A surface rich in arginine and aromatic rings poses a double problem for an antibody, which must offset positive charge while also covering flat, largely nonpolar side chains. The site considered here, on the wheat (Triticum aestivum) large ribosomal subunit protein bL33c, was of this kind. All structures and binding outcomes described are computer predictions, with none measured experimentally.

The target sequence was: MAKGKDVRIRVILECISCVRKGANEESTGISRYSTQKNRHNTPGQLEFKKFCRYCRKHTTHHEIKK

The starting antibody Fv was: VH: QVQLVQSGAEVKKPGSSVKVSCKASGYTFTSHDIEWVRQAPGQGLEWMGIINPGLDDADYNQRFKGRVTITADESTSTAYMELSSLRSEDTAVYYCARDKSSLKNALDLWGQGTLVTVSS VL: DIVMTQTPLSLSVTPGQPASISCRSSQSLLDSKGKNLLHWYLQKPGQSPQLLIYEASNRASGVPDRFSGSGSGTDFTLKISRVEAEDVGVYYCMQEFEVPLTFGQGTKLEIK

Co-folded model of the target and the binder:
């Protein structure tokens, strides 16, 4: 009998600080990370400190809804 | 002149570590991030990670998780990449490169590359 | 990871003739500010890669105007209006849209 599907899904984490940035002379990007999670073991949205190349330091990144 | 100069070629045995240096000159070291990219013989380019050298704050491509460490020494304007638990598939030319600006990730200045050969 | 697919993988061009290289991404590279986060590099024989085009269509400093980039979303093109001998090498596209950064497999340009 197969246990419930132990499916790993691809999720995108987005830097929340990037969306709050004011105007600047160059395009402001939004830092995104692709990662995987086990849908069964990780039911809530992910949140991690990850390096944001636009803030140039570790910032909070949230899983976005599709 | 603006340049990134890397340490010389290395021959390593499986299971060992290598540390490649990348010395910046001709620009303000802490104003640009340094990124690392490798190229296996006859193959394409693979991104490894990034560092803000002013904060010594780094992050990595998760495929190298636990094996790569990127650091910087502001006093010598030098970035370092250390890859541990070497395997034969880690044989590659390792490049350091500079972001075009602190807000963009186009790599506008590249080091000359460091060949690391892993063989028994 | 975003998959970057280049076509062709190699081409031979008579000097003075045009060349065109395609890069397709597995998802859109267009950000919320209207920028396409796609860059082109040339690696000449025995050399490090060099930046040619950033953000799909902007030439890097010192790059001749015979090089142009175009496209949006998932489909991008690098064009060389008249190929010269110095243009030989491998051309790579790279996406900046999400980490890990990923490159196309490369397009080798040769003179015939």

Numbering is sequential along each chain. Antibody residues carry the prefix VH or VL, and unprefixed residues belong to the target.

Initially, VH D33, VH E35 and VL E98 formed salt bridges with R56, R53 and R10, respectively. CDR-H2 gathered around F51, while CDR-L3 met the strand from R32 to S34. Each round modified the best design so far, and replacements were carried forward only where stated.

Round 1 introduced VL K35N/L101D, where the lysine had grazed S27 and the leucine had rested against R53. Predicted binding was weaker, and no reliable pose emerged. An acid near arginine looks attractive, but aspartate may have been a poor substitute for nonpolar packing.

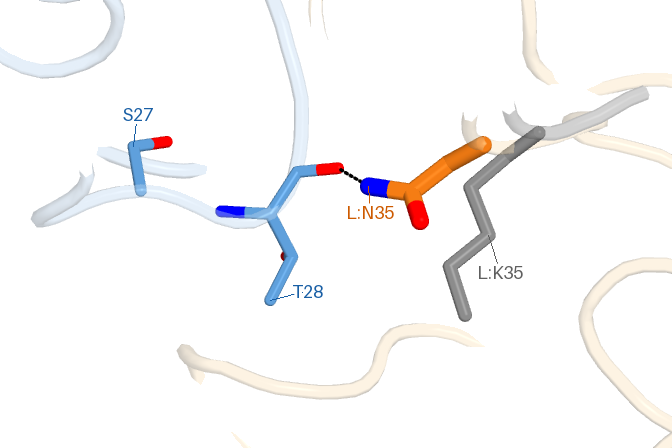
VL K35N is shown near S27 and T28, with the old side chain gray, the new one orange and target residues blue. Dashes in these pictures mark polar contacts in a single prediction; only those that persist from model to model count as bonds in the text.

Round 2 combined VH H32E/S102I with VL K35Y. The serine had packed against R56, while the histidine and lysine had only brushed R56 and S27, respectively. The combination was computed to be highly unfavorable. Its placement was too uncertain to reveal a cause.

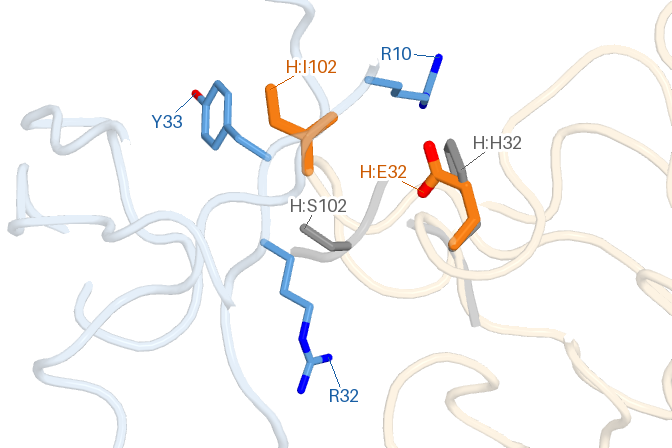
VH H32E/S102I appears with R10, R32 and Y33, the old binder superimposed on the new pose.

In round 3, VH D33I/N52Q and VL L101Q replaced the aspartate paired with R56, an asparagine contacting F51 and R56, and the leucine against R53. The set was predicted to be deleterious. Isoleucine packed against R53 and R56, but VH Q52 lacked the F51 contact and the hydrogen bond to the R56 backbone. VL Q101 exchanged packing for a hydrogen bond to R53. The losses plausibly outweighed the gains.

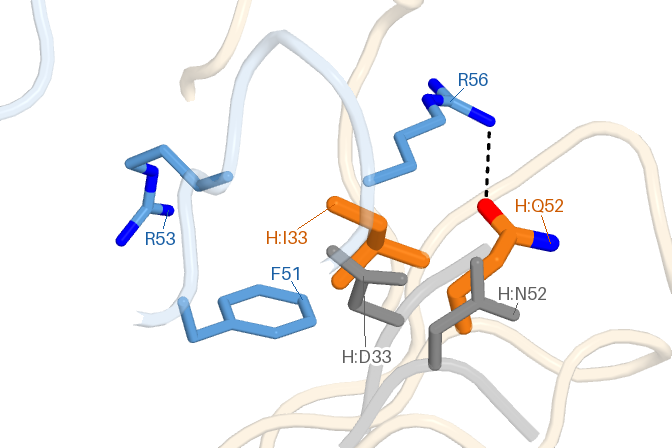
VH D33I/N52Q is drawn beside F51, R53 and R56.

Round 4 made VH H32W and VL S32F/L101R, altering marginal contacts with R56 and I30 and the leucine's packing against R53. Predicted binding was much weaker. No dependable pose was obtained, although added bulk and an arginine facing R53 were both possible liabilities.

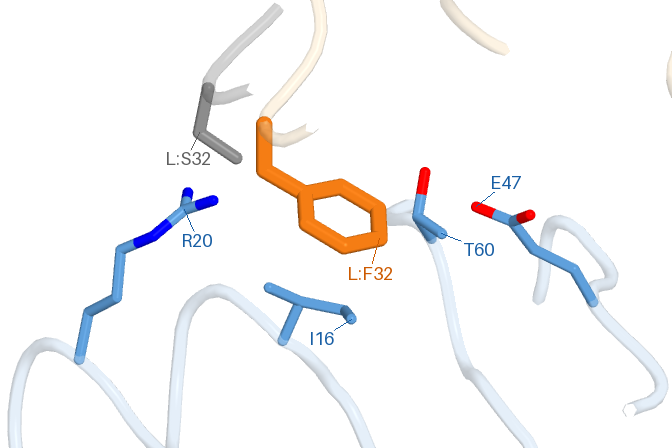
VL S32F appears with I16, R20, E47 and T60, the old binder overlaid on the new pose.

Round 5 joined VH T30D/L103V to VL E96M. The threonine backbone had hydrogen-bonded to R56, the leucine had skimmed S27 and Y54, and the glutamate had hydrogen-bonded to Y54. These replacements were predicted to be strongly deleterious. The complex could not be modelled confidently, leaving the reason open.

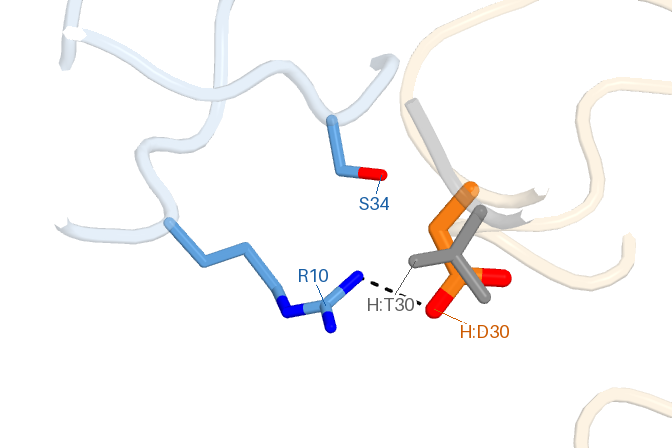
VH T30D is shown with R10 and S34, the old binder superimposed on the new pose.

Round 6 brought VH D33L/K104R and VL L37K. The aspartate had formed a salt bridge with R56, whereas the lysine and leucine lay at the fringes of S27 and Y54, respectively. Predicted binding was stronger, and all three were retained. VH L33 packed against F51, R53 and R56, and VH D99 took up the salt bridge to R56; the other new side chains made only light contact. Nonpolar cover with charge pairing supplied nearby may have suited these arginines, though no replacement was isolated and isoleucine had fared differently in other company.

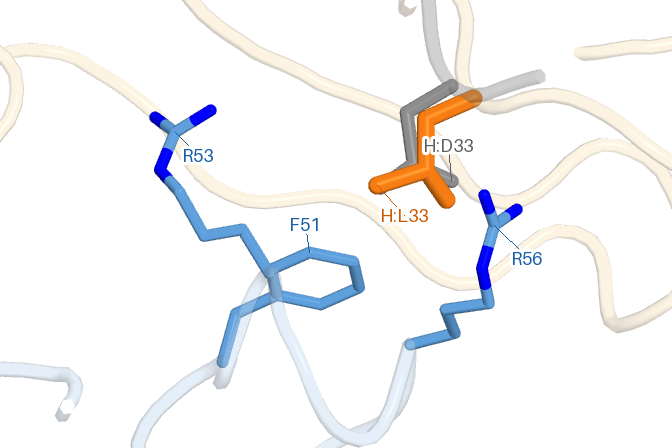
VH D33L is drawn among F51, R53 and R56.

Round 7 tested VH H32R/D59M. The histidine had lain at the edge of R56, and the aspartate had hydrogen-bonded to Y33 while touching F51. The pair was computed to be unfavorable. Methionine kept the F51 contact without the hydrogen bond, and arginine found no steady partner. Losing the bond and adding positive charge near a basic patch could each have contributed.

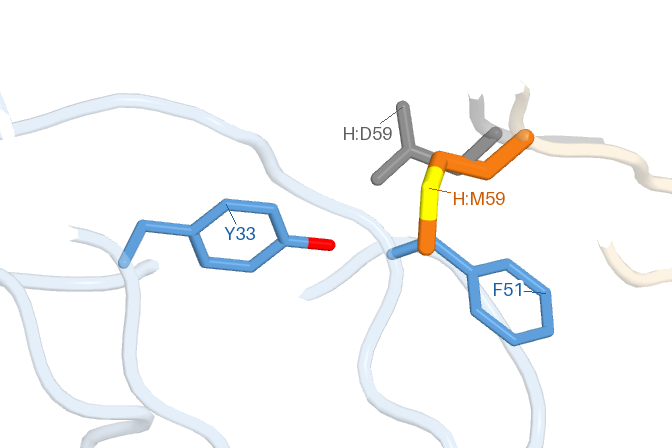
VH D59M is shown beside Y33 and F51.

Round 8 comprised VH S31A/D57S and VL F97L. The serine backbone had bonded to R56, the aspartate had engaged F51 and H58, and the phenylalanine had lain against R32. Predicted binding weakened. Alanine and leucine preserved their predecessors' contacts, but VH S57 kept only a hydrogen bond to the H58 side chain. Its lost packing and lost bond to the H58 backbone offered the likeliest explanation.

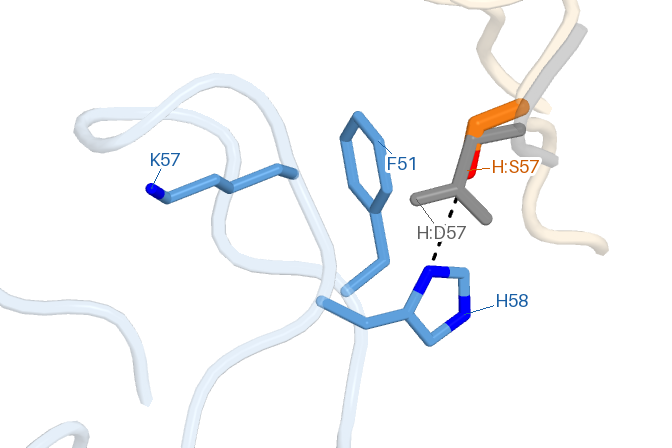
VH D57S appears with F51, K57 and H58.

Round 9 paired VH L33A with VL F97L, changing the leucine against F51, R53 and R56 and the ring against R32. The result was computed to be very unfavorable, with no trustworthy pose. Because VL F97L had preserved its contact in round 8, suspicion fell on the space left by alanine.

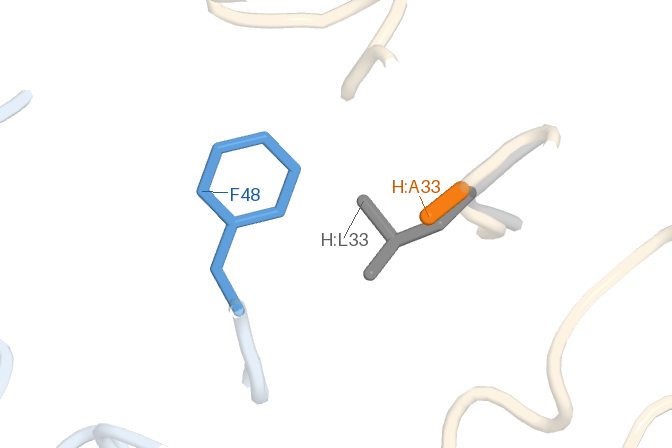
VH L33A is drawn with F48, the old binder overlaid on the new pose.

Round 10 introduced VH S101R and VL V99H/L101P. The serine had grazed R56, the valine had contacted Y33 and bonded backbone to backbone with R32, and the leucine had covered R53. The set was predicted to be beneficial and was carried forward. VH R101 formed a salt bridge with E25 and packed against R56 despite their like charges. Histidine preserved the valine's contacts, proline largely withdrew from R53, and VL E98 gained a salt bridge with R32. The new charge pairs may have accounted for the gain.

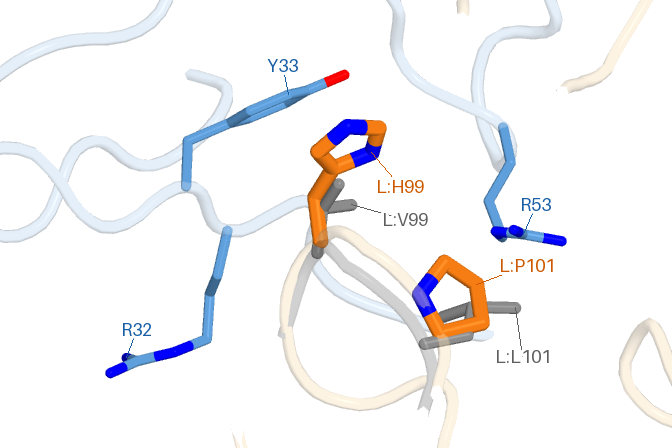
VL V99H/L101P is shown with R32, Y33 and R53.

In round 11, VH T30Y/S31I/R104N replaced a threonine bordering R56, a serine whose backbone bonded to R56, and an arginine resting on T28. Predicted binding was far weaker. The pose was unresolved, so crowding of CDR-H1 by larger side chains remained a conjecture.

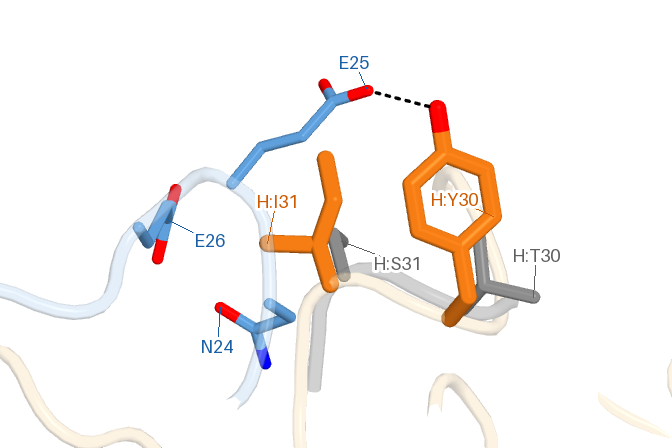
VH T30Y/S31I appears with N24, E25 and E26, the old binder superimposed on the new pose.

Round 12 combined VH D56G/N105G with VL P101L. The aspartate had lacked a steady partner, the asparagine had bonded to T28 and packed against Y54, and the proline had scarcely reached R53. The combination was predicted to be severely deleterious. Leucine regained its R53 packing, but VH G105 lost the asparagine's contacts and VL K37 no longer packed against Y54. Reduced cover of that ring and more flexible loops were plausible causes.

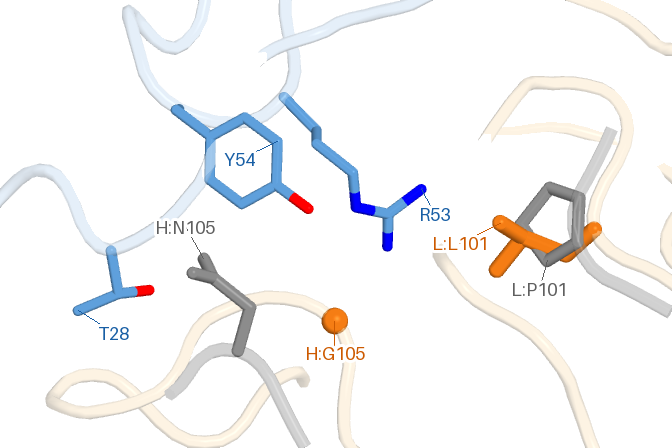
VH N105G and VL P101L are drawn with T28, R53 and Y54.

Round 13 made VH D57F and VL K37V. The aspartate had hydrogen-bonded to H58, and the lysine had bonded to the T28 backbone while lying against Y54. This pair was computed to be unfavorable. Phenylalanine packed against F51, K57 and H58, and valine hardly reached Y54, suggesting that nonpolar contact could not repay the missing hydrogen bonds.

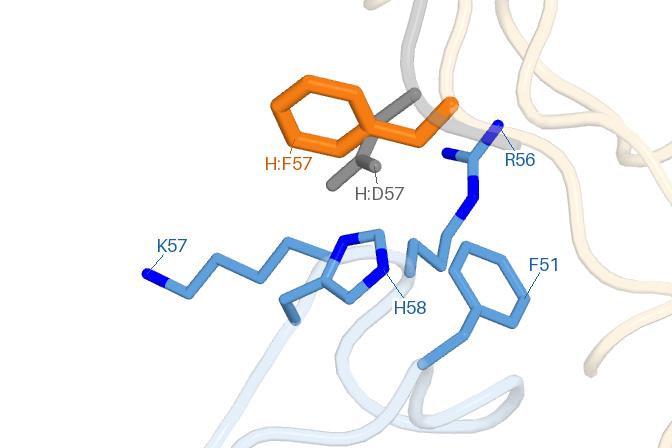
VH D57F is shown among F51, R56, K57 and H58.

Round 14 tested VH R104G/N105P with VL K33F. The arginine had contacted T28, the asparagine T28 and Y54, and the lysine S27 and I30. Weaker binding was predicted. Phenylalanine spread over T28, G29 and I30, and proline met R53, but glycine contributed little and VL K37 lost its hold on T28 and Y54. Polar contacts with this target loop may again have been hard to replace.

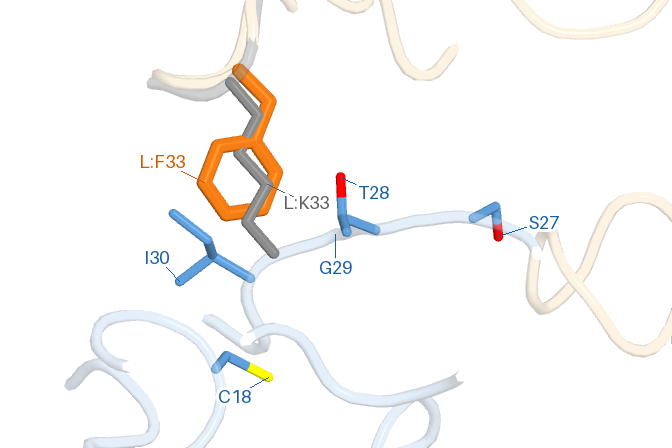
VL K33F appears beside C18, S27, T28, G29 and I30.

Round 15 joined VH R104G to VL S32D/E96D. The arginine had rested on T28, the serine had brushed I30, and the glutamate had paired with R53 and bonded to Y54. The set was predicted to be deleterious. VL D32 gained a salt bridge with K66 but approached the like charge of E14. The other new residues made only faint contacts, and VL E98 lost its salt bridges with R10 and R32, probably adding to the cost.

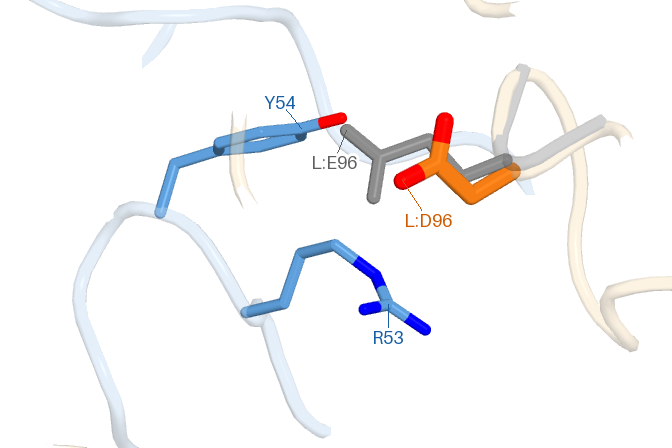
VL E96D is drawn beside R53 and Y54.

Round 16 paired VL E96D, at that same contact with R53 and Y54, with VH A58M, at the margin of F51 and H58. Predicted binding was slightly stronger, and both were kept. Aspartate packed against R53 without the salt bridge and retained the backbone bond to Y54, while methionine remained peripheral. VH D57 gained packing against K57, but the contacts did not clearly explain the small improvement.

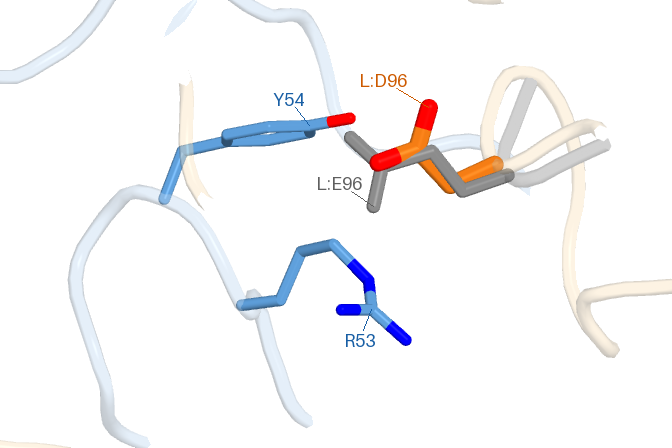
VL E96D is shown with R53 and Y54.

In round 17, VH H32Y/M58T/R104K replaced a histidine near R56, a methionine bordering F51 and H58, and the arginine against T28. The change was predicted to be neutral and was not adopted. Tyrosine and threonine stayed peripheral, while lysine kept the T28 contact and added a salt bridge with E26, which apparently brought little net benefit.

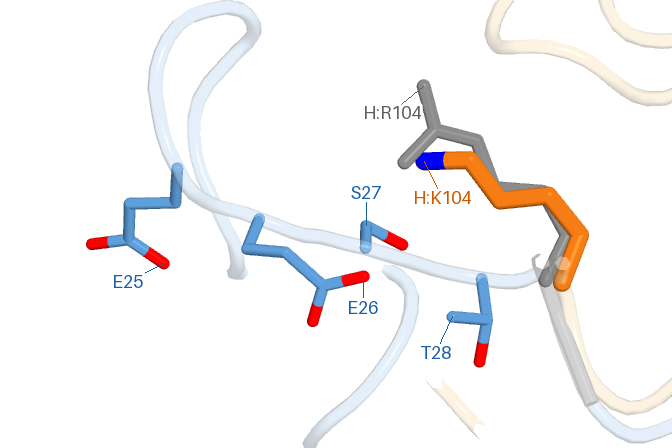
VH R104K appears alongside E25, E26, S27 and T28.

Round 18 introduced VH D57L and VL D96K, removing the acids that contacted F51, K57 and H58 on one side and R53 and Y54 on the other. The pair was computed to be strongly unfavorable. No credible pose resulted, but lost hydrogen bonding to H58 and repulsion from R53 were reasonable explanations.

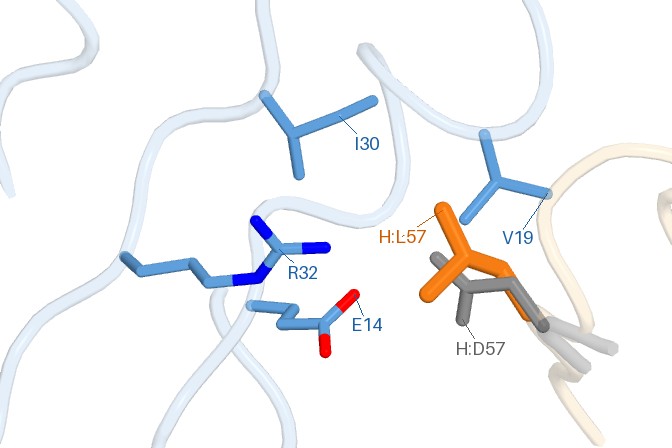
VH D57L is drawn with E14, V19, I30 and R32, the old binder overlaid on the new pose.

Round 19 combined VH H32R with VL H99A. The first histidine had grazed R56, and the second had contacted Y33 and the R32 backbone. Predicted binding was weaker. Both new residues kept those contacts, but VH I50 lost its packing against R53, as did VH N105 and VL K37 against Y54. The effect may therefore have been indirect; VH H32R had also accompanied a decline in round 7.

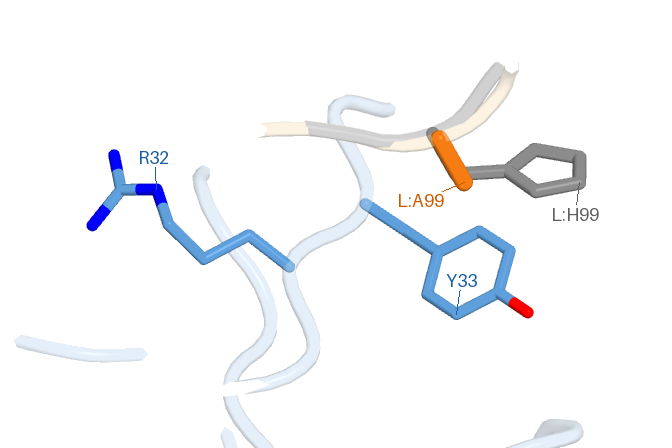
VL H99A is shown beside R32 and Y33.

The best design overall came from round 16 and carried VH D33L/A58M/S101R/K104R and VL L37K/E96D/V99H/L101P. Its predicted binding was much stronger than that of the starting antibody, although its interface was modelled with only moderate confidence.

Its sequence was: VH: QVQLVQSGAEVKKPGSSVKVSCKASGYTFTSHLIEWVRQAPGQGLEWMGIINPGLDDMDYNQRFKGRVTITADESTSTAYMELSSLRSEDTAVYYCARDKRSLRNALDLWGQGTLVTVSS VL: DIVMTQTPLSLSVTPGQPASISCRSSQSLLDSKGKNKLHWYLQKPGQSPQLLIYEASNRASGVPDRFSGSGSGTDFTLKISRVEAEDVGVYYCMQDFEHPPTFGQGTKLEIK

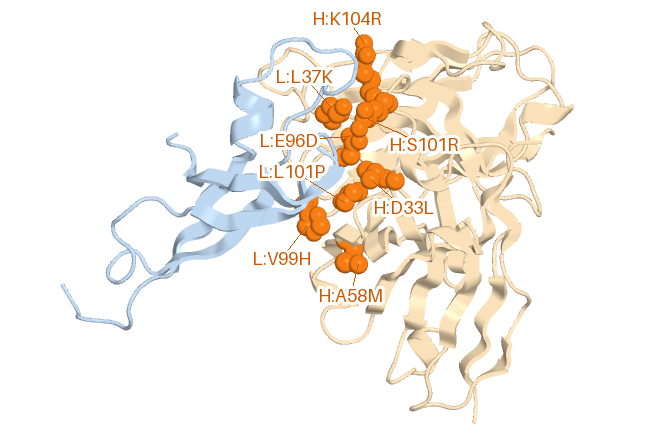
The final complex is shown with the target pale blue, the binder pale orange and side chains differing from the start as orange spheres.

Because replacements always came in groups, preferences at single positions remained inferences. Around F51, R53 and R56, the predictions favored nonpolar packing from VH L33 and VH I50, flanked by the acids VH E35 and VH D99, with VL E98 pairing with R10 and R32 farther along. They also favored short hydrogen-bonding side chains at VH N52, VH D57 and VH D59, facing the R56 backbone, H58 and Y33, respectively. VH N105 and VL K37 covered Y54, the backbone of VL H99 held the R32 strand, and long basic side chains were accommodated at VH R101 and VH R104, near the target loop from E25 to T28.

The predictions disfavored combinations that shrank VH L33 to alanine, enlarged VH T30 and VH S31, put glycine or proline in place of VH R104 or VH N105, or added positive charge at VH H32 or VL D96. The same held for polar or charged residues at VL position 101 and for every replacement tried at VH D57. On the whole, they favored a binder that covered the target's arginines and rings while keeping the neighboring acids and hydrogen bonds in place.